The target was an ABM domain-containing protein from Mycobacteriales.

Target sequence: MTGSQKHSPFILINTFTPVEGGIDALAAFQIDEMQDMRAEAASHGWRGNEVYRTRDGASLIVVTRFRSAEAKESWVETDRFRRHVEGIAPLIKGVVSVPVALIATHSGSGDAD

Starting antibody Fv, with VH and VL each numbered sequentially: VH: QVQLVQSGAEVKKPGSSVKVSCKASGGSSDLHRDSWVRQAPGQGLEWMGGIILTLDFRNYAQKFQGRVTITADESTSTAYMELSSLRSEDTAVYYCAREIFVNSLRTSERILVIDIWGQGTTVTVSS VL: QSALTQPASVSASPGQSITISCTGTSSNPRLMKYVSWYQQHPGKAPKLLIFDVSQRPSGVSHRFSGSKSGNTASLTISGLQAEDEADYYCASRERKFLAVFGTGTKVTVL

Here is the predicted structure of the unmutated complex.
Amino acid sequence: MTGSQKHSPFILINTFTPVEGGIDALAAFQIDEMQDMRAEAASHGWRGNEVYRTRDGASLIVVTRFRSAEAKESWVETDRFRRHVEGIAPLIKGVVSVPVALIATHSGSGDAD
Amino acid sequence: QVQLVQSGAEVKKPGSSVKVSCKASGGSSDLHRDSWVRQAPGQGLEWMGGIILTLDFRNYAQKFQGRVTITADESTSTAYMELSSLRSEDTAVYYCAREIFVNSLRTSERILVIDIWGQGTTVTVSS
Amino acid sequence: QSALTQPASVSASPGQSITISCTGTSSNPRLMKYVSWYQQHPGKAPKLLIFDVSQRPSGVSHRFSGSKSGNTASLTISGLQAEDEADYYCASRERKFLAVFGTGTKVTVL
Repeated sequence: MTGSQKHSPFILINTFTPVEGGIDALAAFQIDEMQDMRAEAASHGWRGNEVYRTRDGASLIVVTRFRSAEAKESWVETDRFRRHVEGIAPLIKGVVSVPVALIATHSGSGDAD
Repeated sequence: QVQLVQSGAEVKKPGSSVKVSCKASGGSSDLHRDSWVRQAPGQGLEWMGGIILTLDFRNYAQKFQGRVTITADESTSTAYMELSSLRSEDTAVYYCAREIFVNSLRTSERILVIDIWGQGTTVTVSS
Repeated sequence: QSALTQPASVSASPGQSITISCTGTSSNPRLMKYVSWYQQHPGKAPKLLIFDVSQRPSGVSHRFSGSKSGNTASLTISGLQAEDEADYYCASRERKFLAVFGTGTKVTVL
């Protein structure tokens, strides 16, 4: 497995606070938008995301992976990304955006299914 | 209440660049845009561009596209505007301003409103 | 060049009312959807007076009111006072995130 770690991806964790009563609309918007923009985002080094709703419904958490920080900057300068922001901004009260590094991964035994 | 404090006056030669800072204090976690507006002597207000840092969003007025770069540093609560290839016509007071999202009582849409302004930074471009 | 046109100047005596117009282009009806007004005294930063056509922020005198009709927004200053002598700008958006200011109006109190 020595050839599997070539680059450190750029990982961004966004925690969105929806406008009052807006968690369902925000979640639907994010899911639909990603389906629409996925191919163009991938051409700019977007590697994928995971979308979580907190169990209390207070936040939507999106973990996004890019090939590099430069890839992320290339993506956010596109017109498609700007249109995404124009659509999401009215749905949220705020967002906390934290770049992170993966420092360890662990898995349990017997959890293959 | 948020306050915006800008860097001091600058005198520049044509062809050079200027970078103006705008530090926010009393900040909020609410979504906002930090924008730059200039005013030449005896002239009106001219919106240049803005940044929503937490959404990685930057946009510029067409007139300034290619010469202006707006950035921000969340750890210091400071926004920056850099204007390159300066000309005498760029002599102006440069304001930073914070835009907030408010609910329109008329339409129920959330809209941006320029709410708080910095004190202004005079940039003079002369030979 | 601004897409929002204002008269260059307006003057009146103390106690009178004045109205400042802000006219957009008919080619972009969005310009009159969400209009704000700013007051600027000489050497000072602008101050928000009115947003969303007619809403006053907390702390702004009830002497300031805003309205719109057709392709024109209006700021009315009633009971004109000496401190109202300033420049006034309307503002709007050509697109959701693309702001524009009007040409500005100098108000003189006679």

Every structure and binding effect described here was predicted by computation, and none was measured.

The first mutant carried VL R30Y in CDR-L1, where Arg30 had no stable contact with the target. The mutation was predicted to be neutral, and the starting design remained the template, the best design so far and the basis for the next mutant. Tyr30 made no stable contact either, so the exchange of a charge for an aromatic ring probably took place too far from the target to matter.

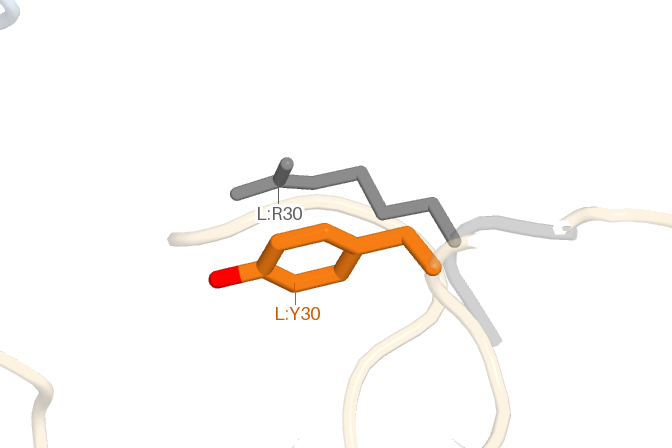
VL R30Y, with no target residue near enough to draw; close-ups show the old side chain in gray, the new in orange and target residues in blue. These views use one predicted model apiece and draw its polar contacts as dashes; the text follows the consensus of the predictions, so the two can differ.

VH L55I altered a CDR-H2 leucine that lay against the target's Val85, Ile88, Ala89, Ile92 and Val95, a hydrophobic patch where a helix meets a strand. Predicted binding was sharply reduced, and the template was kept. The mutant could not be placed reliably on the target. Isoleucine is as large and as nonpolar as leucine but branches closer to the backbone, which suggests that this patch selects for shape as well as hydrophobicity.

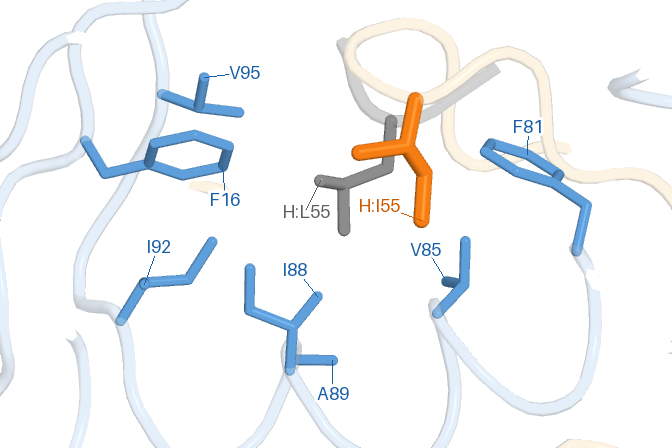
VH L55I, overlaid on the template's pose, among the target's Phe16, Phe81, Val85, Ile88, Ala89, Ile92 and Val95.

Next door, VH T54I replaced a threonine that rested on the target's Val95. This mutation was predicted to be severely damaging and was discarded. No dependable model of the complex emerged. A nonpolar side chain would ordinarily suit a valine neighbour, but the longer isoleucine may have lacked room beside the target's strand.

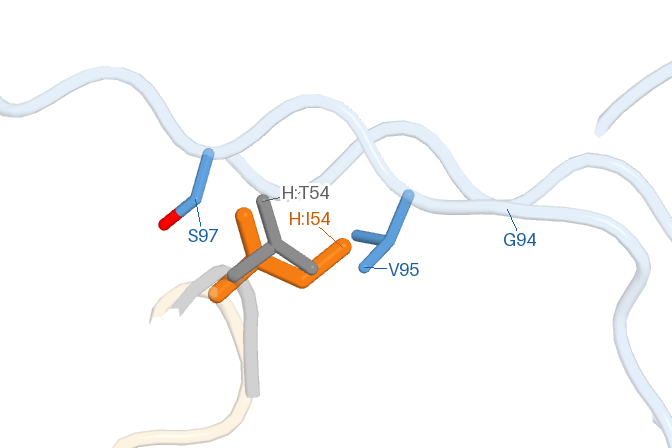
VH T54I, overlaid on the template's pose, beside the target's Gly94, Val95 and Ser97.

The next mutant combined VH F101W in CDR-H3 with VL K96S in CDR-L3. Phe101 had packed against the target's Ala89, while Lys96 only grazed its Glu86 and Pro90. Predicted binding was essentially unchanged, and neither mutation was retained. The contacts were quite different, however: Trp101 lay on the target's Asp24, Ala25 and Ala28, Ser96 formed backbone and side-chain hydrogen bonds with its Asp32, and VH Leu55 lost touch with its Ala89. The antibody appeared to have shifted its pose, so the result did not show that tryptophan fitted the original site.

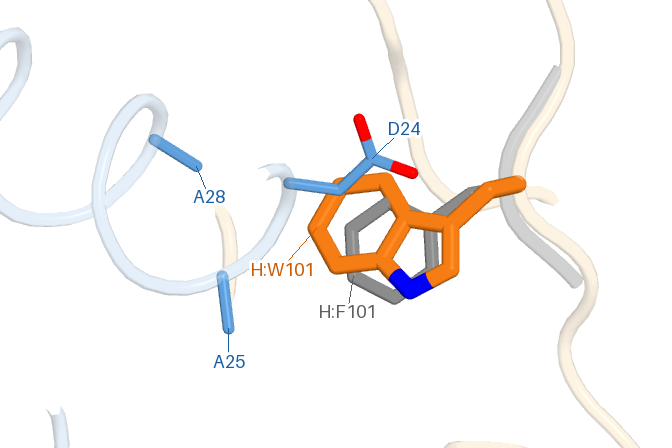
VH F101W, with the template overlaid on the new pose, near the target's Asp24, Ala25 and Ala28.

VL R95S changed a CDR-L3 arginine that formed a salt bridge with the target's Glu86. The mutation was predicted to be beneficial, and this mutant became the template. Ser95 had no lasting contact with the target, so the contacts did not explain the gain. An exposed salt bridge can contribute little once the costs of shedding water and immobilizing a long side chain are paid, and that may have applied here.

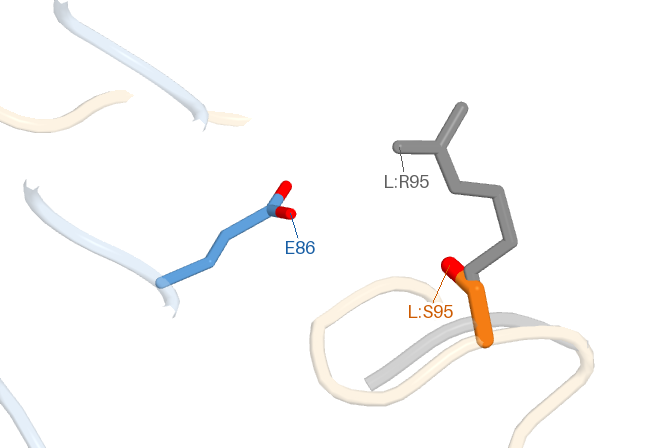
VL R95S and the target's Glu86.

VH L55K was then paired with VL F97H. In the new template, Leu55 touched the target's Val85, Ile92 and Val95, and Phe97 of CDR-L3 lay against its Glu86. In predicted binding, the pair scored far below the template, which stayed in place. The model settled on no reliable pose. Lysine would bring a charge into a nonpolar patch, and histidine would offer a smaller, more polar ring than phenylalanine; either or both could have been responsible.

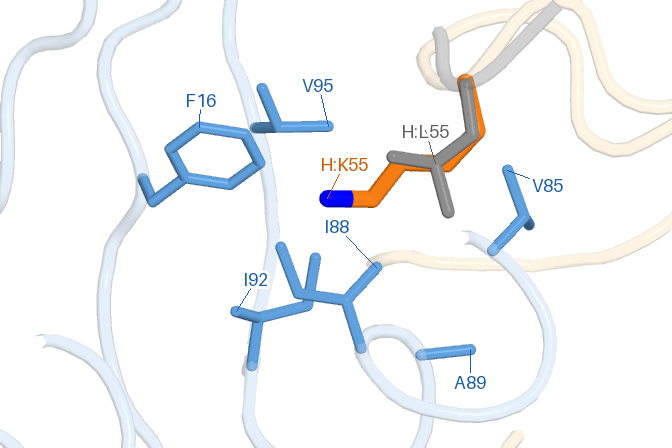
VH L55K, overlaid on the template's pose, among the target's Phe16, Val85, Ile88, Ala89, Ile92 and Val95.

Another double mutant joined VH L31M and VH R58E. Leu31 of CDR-H1 packed against the target's Ala89 and Ile92 and shared a main-chain hydrogen bond with its Lys93. Arg58 of CDR-H2 was hydrogen-bonded through its backbone to the target's Arg82. Together the mutations were predicted to diminish binding greatly, and both were dropped. The position of the antibody became uncertain. Methionine might have fitted less snugly than leucine, and glutamate might have been repelled by the target's Glu77, a salt-bridge partner of Arg58 in the starting design, but the two effects could not be separated.

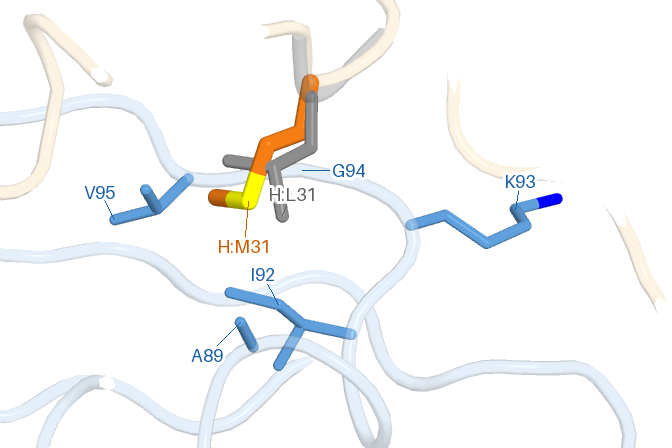
VH L31M, overlaid on the template's pose, beside the target's Ala89, Ile92, Lys93, Gly94 and Val95.

VH R58L and VL F97Y revisited the arginine whose backbone bonded to the target's Arg82 and the phenylalanine that lay on its Glu86. The combination was predicted to be strongly deleterious, leaving the template as it was. Without a trustworthy pose, the cause remained open. A backbone hydrogen bond can in principle survive a change of side chain, so the loss more plausibly came from removing the arginine's charge, from having to accommodate the tyrosine hydroxyl, or from both.

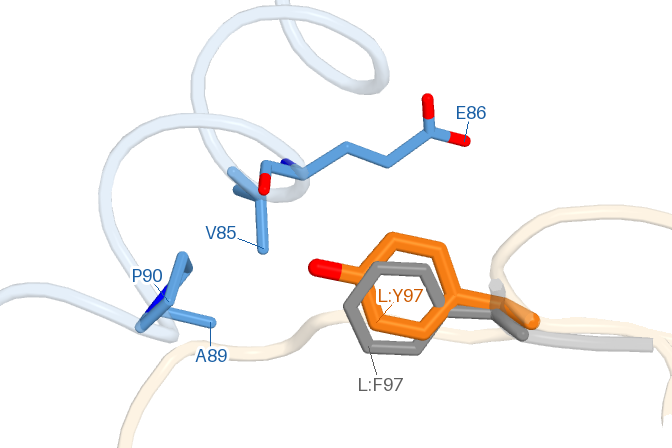
VL F97Y, overlaid on the template's pose, near the target's Val85, Glu86, Ala89 and Pro90.

VH L55R, made alone, put arginine in place of the leucine that contacted the target's Val85, Ile92 and Val95. A large reduction in binding was predicted, and the leucine was kept. No well-defined complex was obtained. These nonpolar target side chains offer nothing to compensate a buried charge, and arginine, like isoleucine, probably also had the wrong shape.

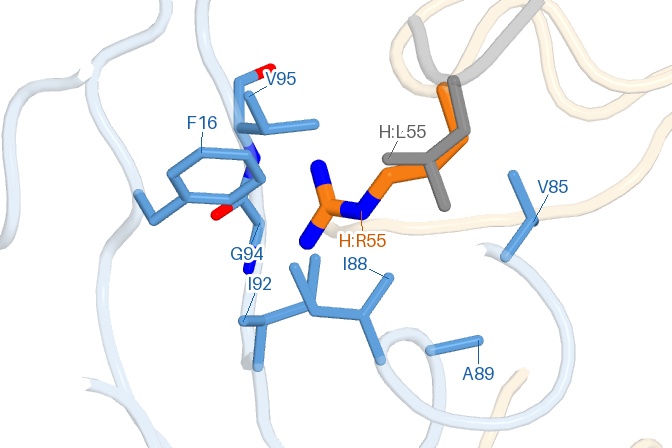
VH L55R, overlaid on the template's pose, among the target's Phe16, Val85, Ile88, Ala89, Ile92 and Val95.

VH L55T was tested together with VL K96R, changing both the leucine on the hydrophobic patch and the lysine that brushed the target's Glu86 and Pro90. The mutant was predicted to be highly damaging to binding and was set aside. Again its pose was unresolved. Threonine is shorter and more polar than leucine and branches like isoleucine, which made it the likelier cause, although a contribution from Arg96 could not be excluded.

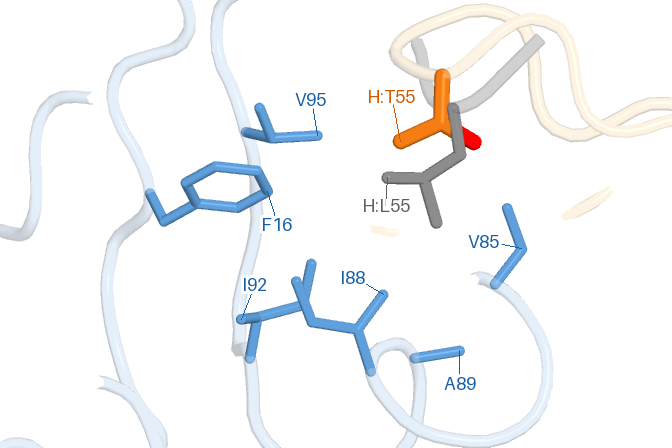
VH L55T, overlaid on the template's pose, among the target's Phe16, Val85, Ile88, Ala89, Ile92 and Val95.

VL L98N replaced a CDR-L3 leucine that had no persistent contact with the target. The mutation was predicted to be tolerated, with no clear gain, so the template did not change. Asn98 likewise stayed clear of the target, while VH Leu55 picked up a contact with the target's Ile88. Lying outside the interface, VL position 98 could apparently take a polar or a nonpolar side chain.

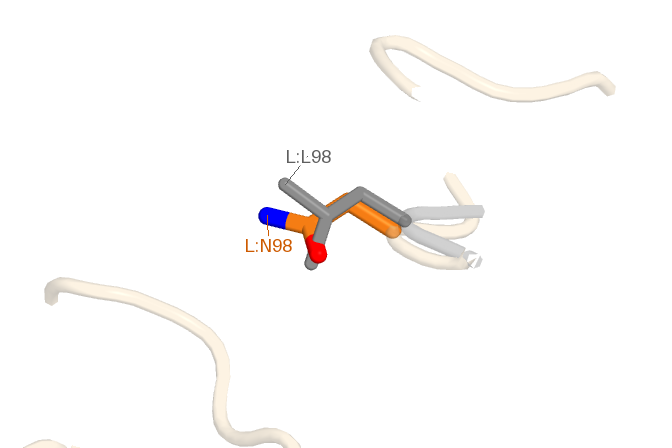
VL L98N, with no target residue within drawing distance.

In CDR-H1, VH R33Y exchanged an arginine that was also without a stable target contact. Predicted binding was improved, and the mutant, now carrying VL R95S and VH R33Y, took over as the template. Tyr33 formed no stable contact of its own. Any benefit was presumably indirect, perhaps through support of the neighbouring loops or the removal of a positive charge.

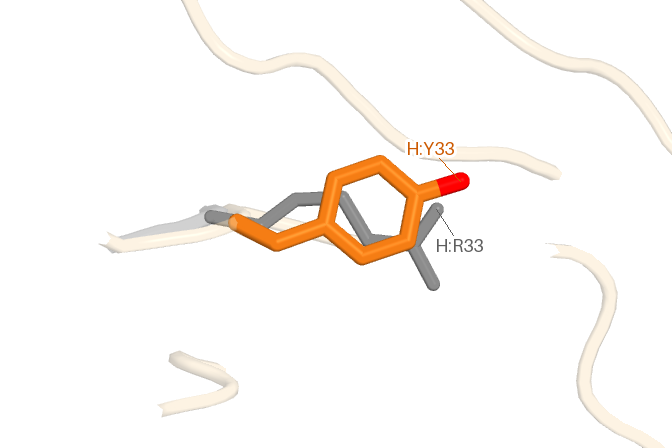
VH R33Y, with no target residue close enough to be shown.

VL K96P was next combined with VL L98N. Lys96 had only skimmed the target's Glu86 and Pro90, and Leu98 had no regular partner there. The pair was predicted to boost binding, and both mutations entered the template. Neither new residue held a contact with the target. Proline restricts the backbone and may have steadied CDR-L3 immediately before Phe97. The earlier neutral prediction for L98N pointed toward the proline, but it came from a different template, and K96P was never tested alone.

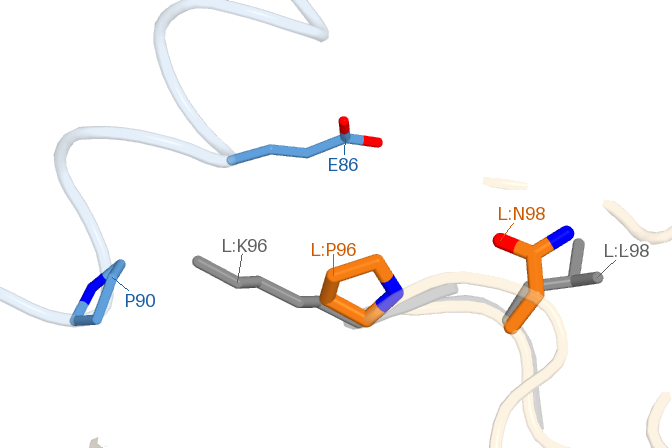
VL K96P and L98N, with the target's Glu86 and Pro90.

The following mutant carried VH D56W and VH R110M. Asp56 of CDR-H2 formed a salt bridge with the target's Lys72 and packed against its Val76 and Phe81, though it also sat near the like-charged Glu73. Arg110 of CDR-H3 lay on the target's Val19 and Pro90 and donated a hydrogen bond to the Pro90 backbone. This mutant scored below the template in predicted binding and was not adopted. Trp56 touched the target's Leu12, Val76, Phe81 and Ser97, while Met110 retained only the packing on Pro90. The added nonpolar surface seemingly failed to make up for the lost salt bridge, hydrogen bond and Val19 contact, though the share of each mutation was unknown.

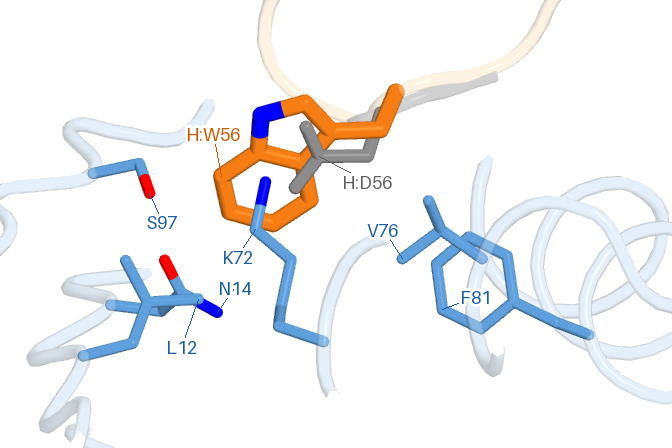
VH D56W among the target's Leu12, Asn14, Lys72, Val76, Phe81 and Ser97.

VL F97N, on its own, replaced the phenylalanine that by now covered both Glu86 and Ala89 of the target. The mutation was predicted to be strongly deleterious, and Phe97 was retained. Asn97 scarcely reached Glu86, and VH Phe57 also lost its contact with that target residue. The phenyl ring probably supplied a broad nonpolar face against the helix that a small amide could not, consistent with the poor predictions for the pairs containing histidine or tyrosine here.

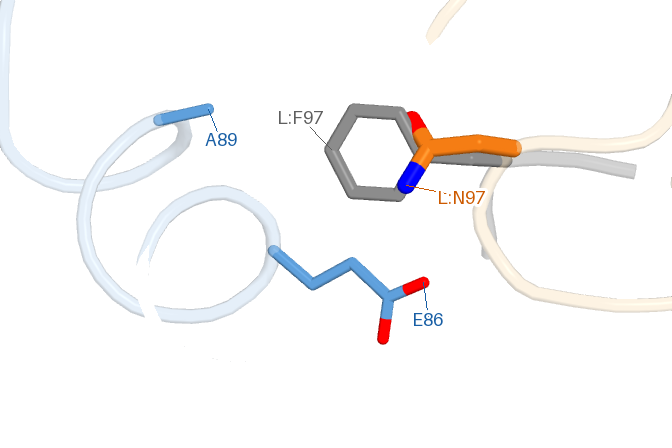
VL F97N beside the target's Glu86 and Ala89.

VH S29T was made together with VH T54V. Ser29 of CDR-H1 lightly touched the target's Lys93 and Gly94, and Thr54 by this stage only brushed its Val95 and Ser97. Predicted binding was about unchanged, and the template stood. Thr29 grazed Lys93, and Val54 packed against Val95. Valine is close to threonine in size and shape, so its apparent acceptance supported the idea that isoleucine had been too bulky, although the template and the accompanying mutation differed.

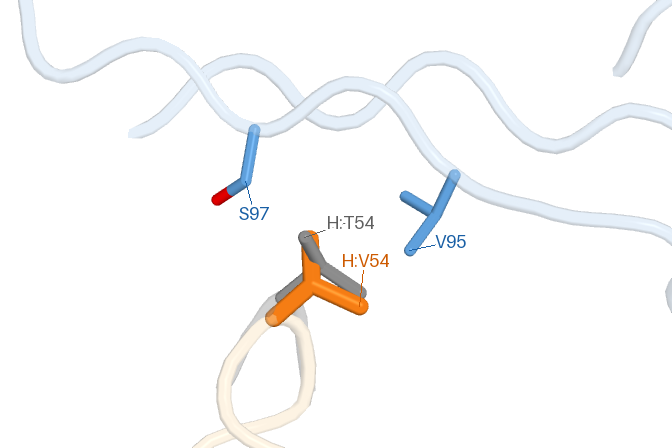
VH T54V beside the target's Val95 and Ser97.

The best design overall carried VH R33Y and VL R95S, K96P and L98N. Its predicted binding was greatly improved over that of the starting design, and its interface was modelled with confidence.

Final sequence: VH: QVQLVQSGAEVKKPGSSVKVSCKASGGSSDLHYDSWVRQAPGQGLEWMGGIILTLDFRNYAQKFQGRVTITADESTSTAYMELSSLRSEDTAVYYCAREIFVNSLRTSERILVIDIWGQGTTVTVSS VL: QSALTQPASVSASPGQSITISCTGTSSNPRLMKYVSWYQQHPGKAPKLLIFDVSQRPSGVSHRFSGSKSGNTASLTISGLQAEDEADYYCASRESPFNAVFGTGTKVTVL

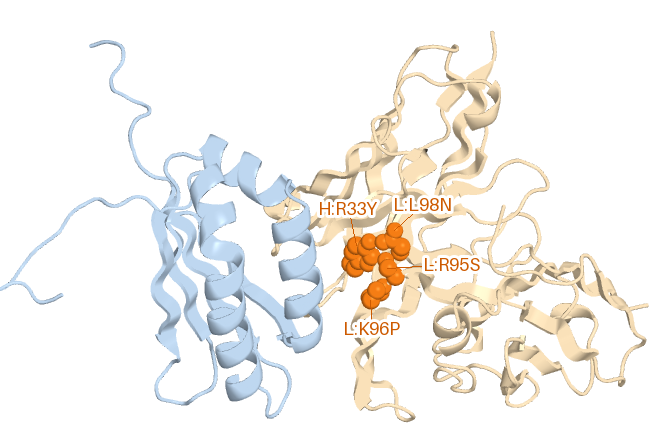
The final complex, with the target in pale blue, the antibody in pale orange and side chains that differ from the start as orange spheres.

The predictions favored a binder that covered the target's hydrophobic helix-and-strand surface with closely fitting side chains. Leucine at VH 55, against Val85, Ala89, Ile92 and Val95, was preferred over every replacement tried, and phenylalanine at VL 97, against Glu86 and Ala89, was similarly favored. The modelled interface also rested on VH Leu31, with its packing on Ala89 and Ile92 and its main-chain bond to Lys93, on VH Phe57 against Arg82, Val85 and Glu86, and on VH Phe101 against Ala89 and Pro90. These positions were not tested in isolation. Around this core, the predictions favored keeping VH Asp56 opposite Lys72 and VH Arg110 at the Pro90 backbone, on the evidence of a joint mutation.

They argued against a charge or a branch near the backbone at VH 55, a polar replacement at VL 97, anything bulkier than threonine or valine at VH 54 and, less certainly, replacing VH Arg58. Each predicted gain involved exchanging an arginine or lysine, at VH 33, VL 95 or VL 96, for an uncharged residue with no stable target contact. Since VL R30Y was neutral, removing positive charge was no general recipe. What the predictions favored was preserving the core contacts while adjusting the loop residues beside them.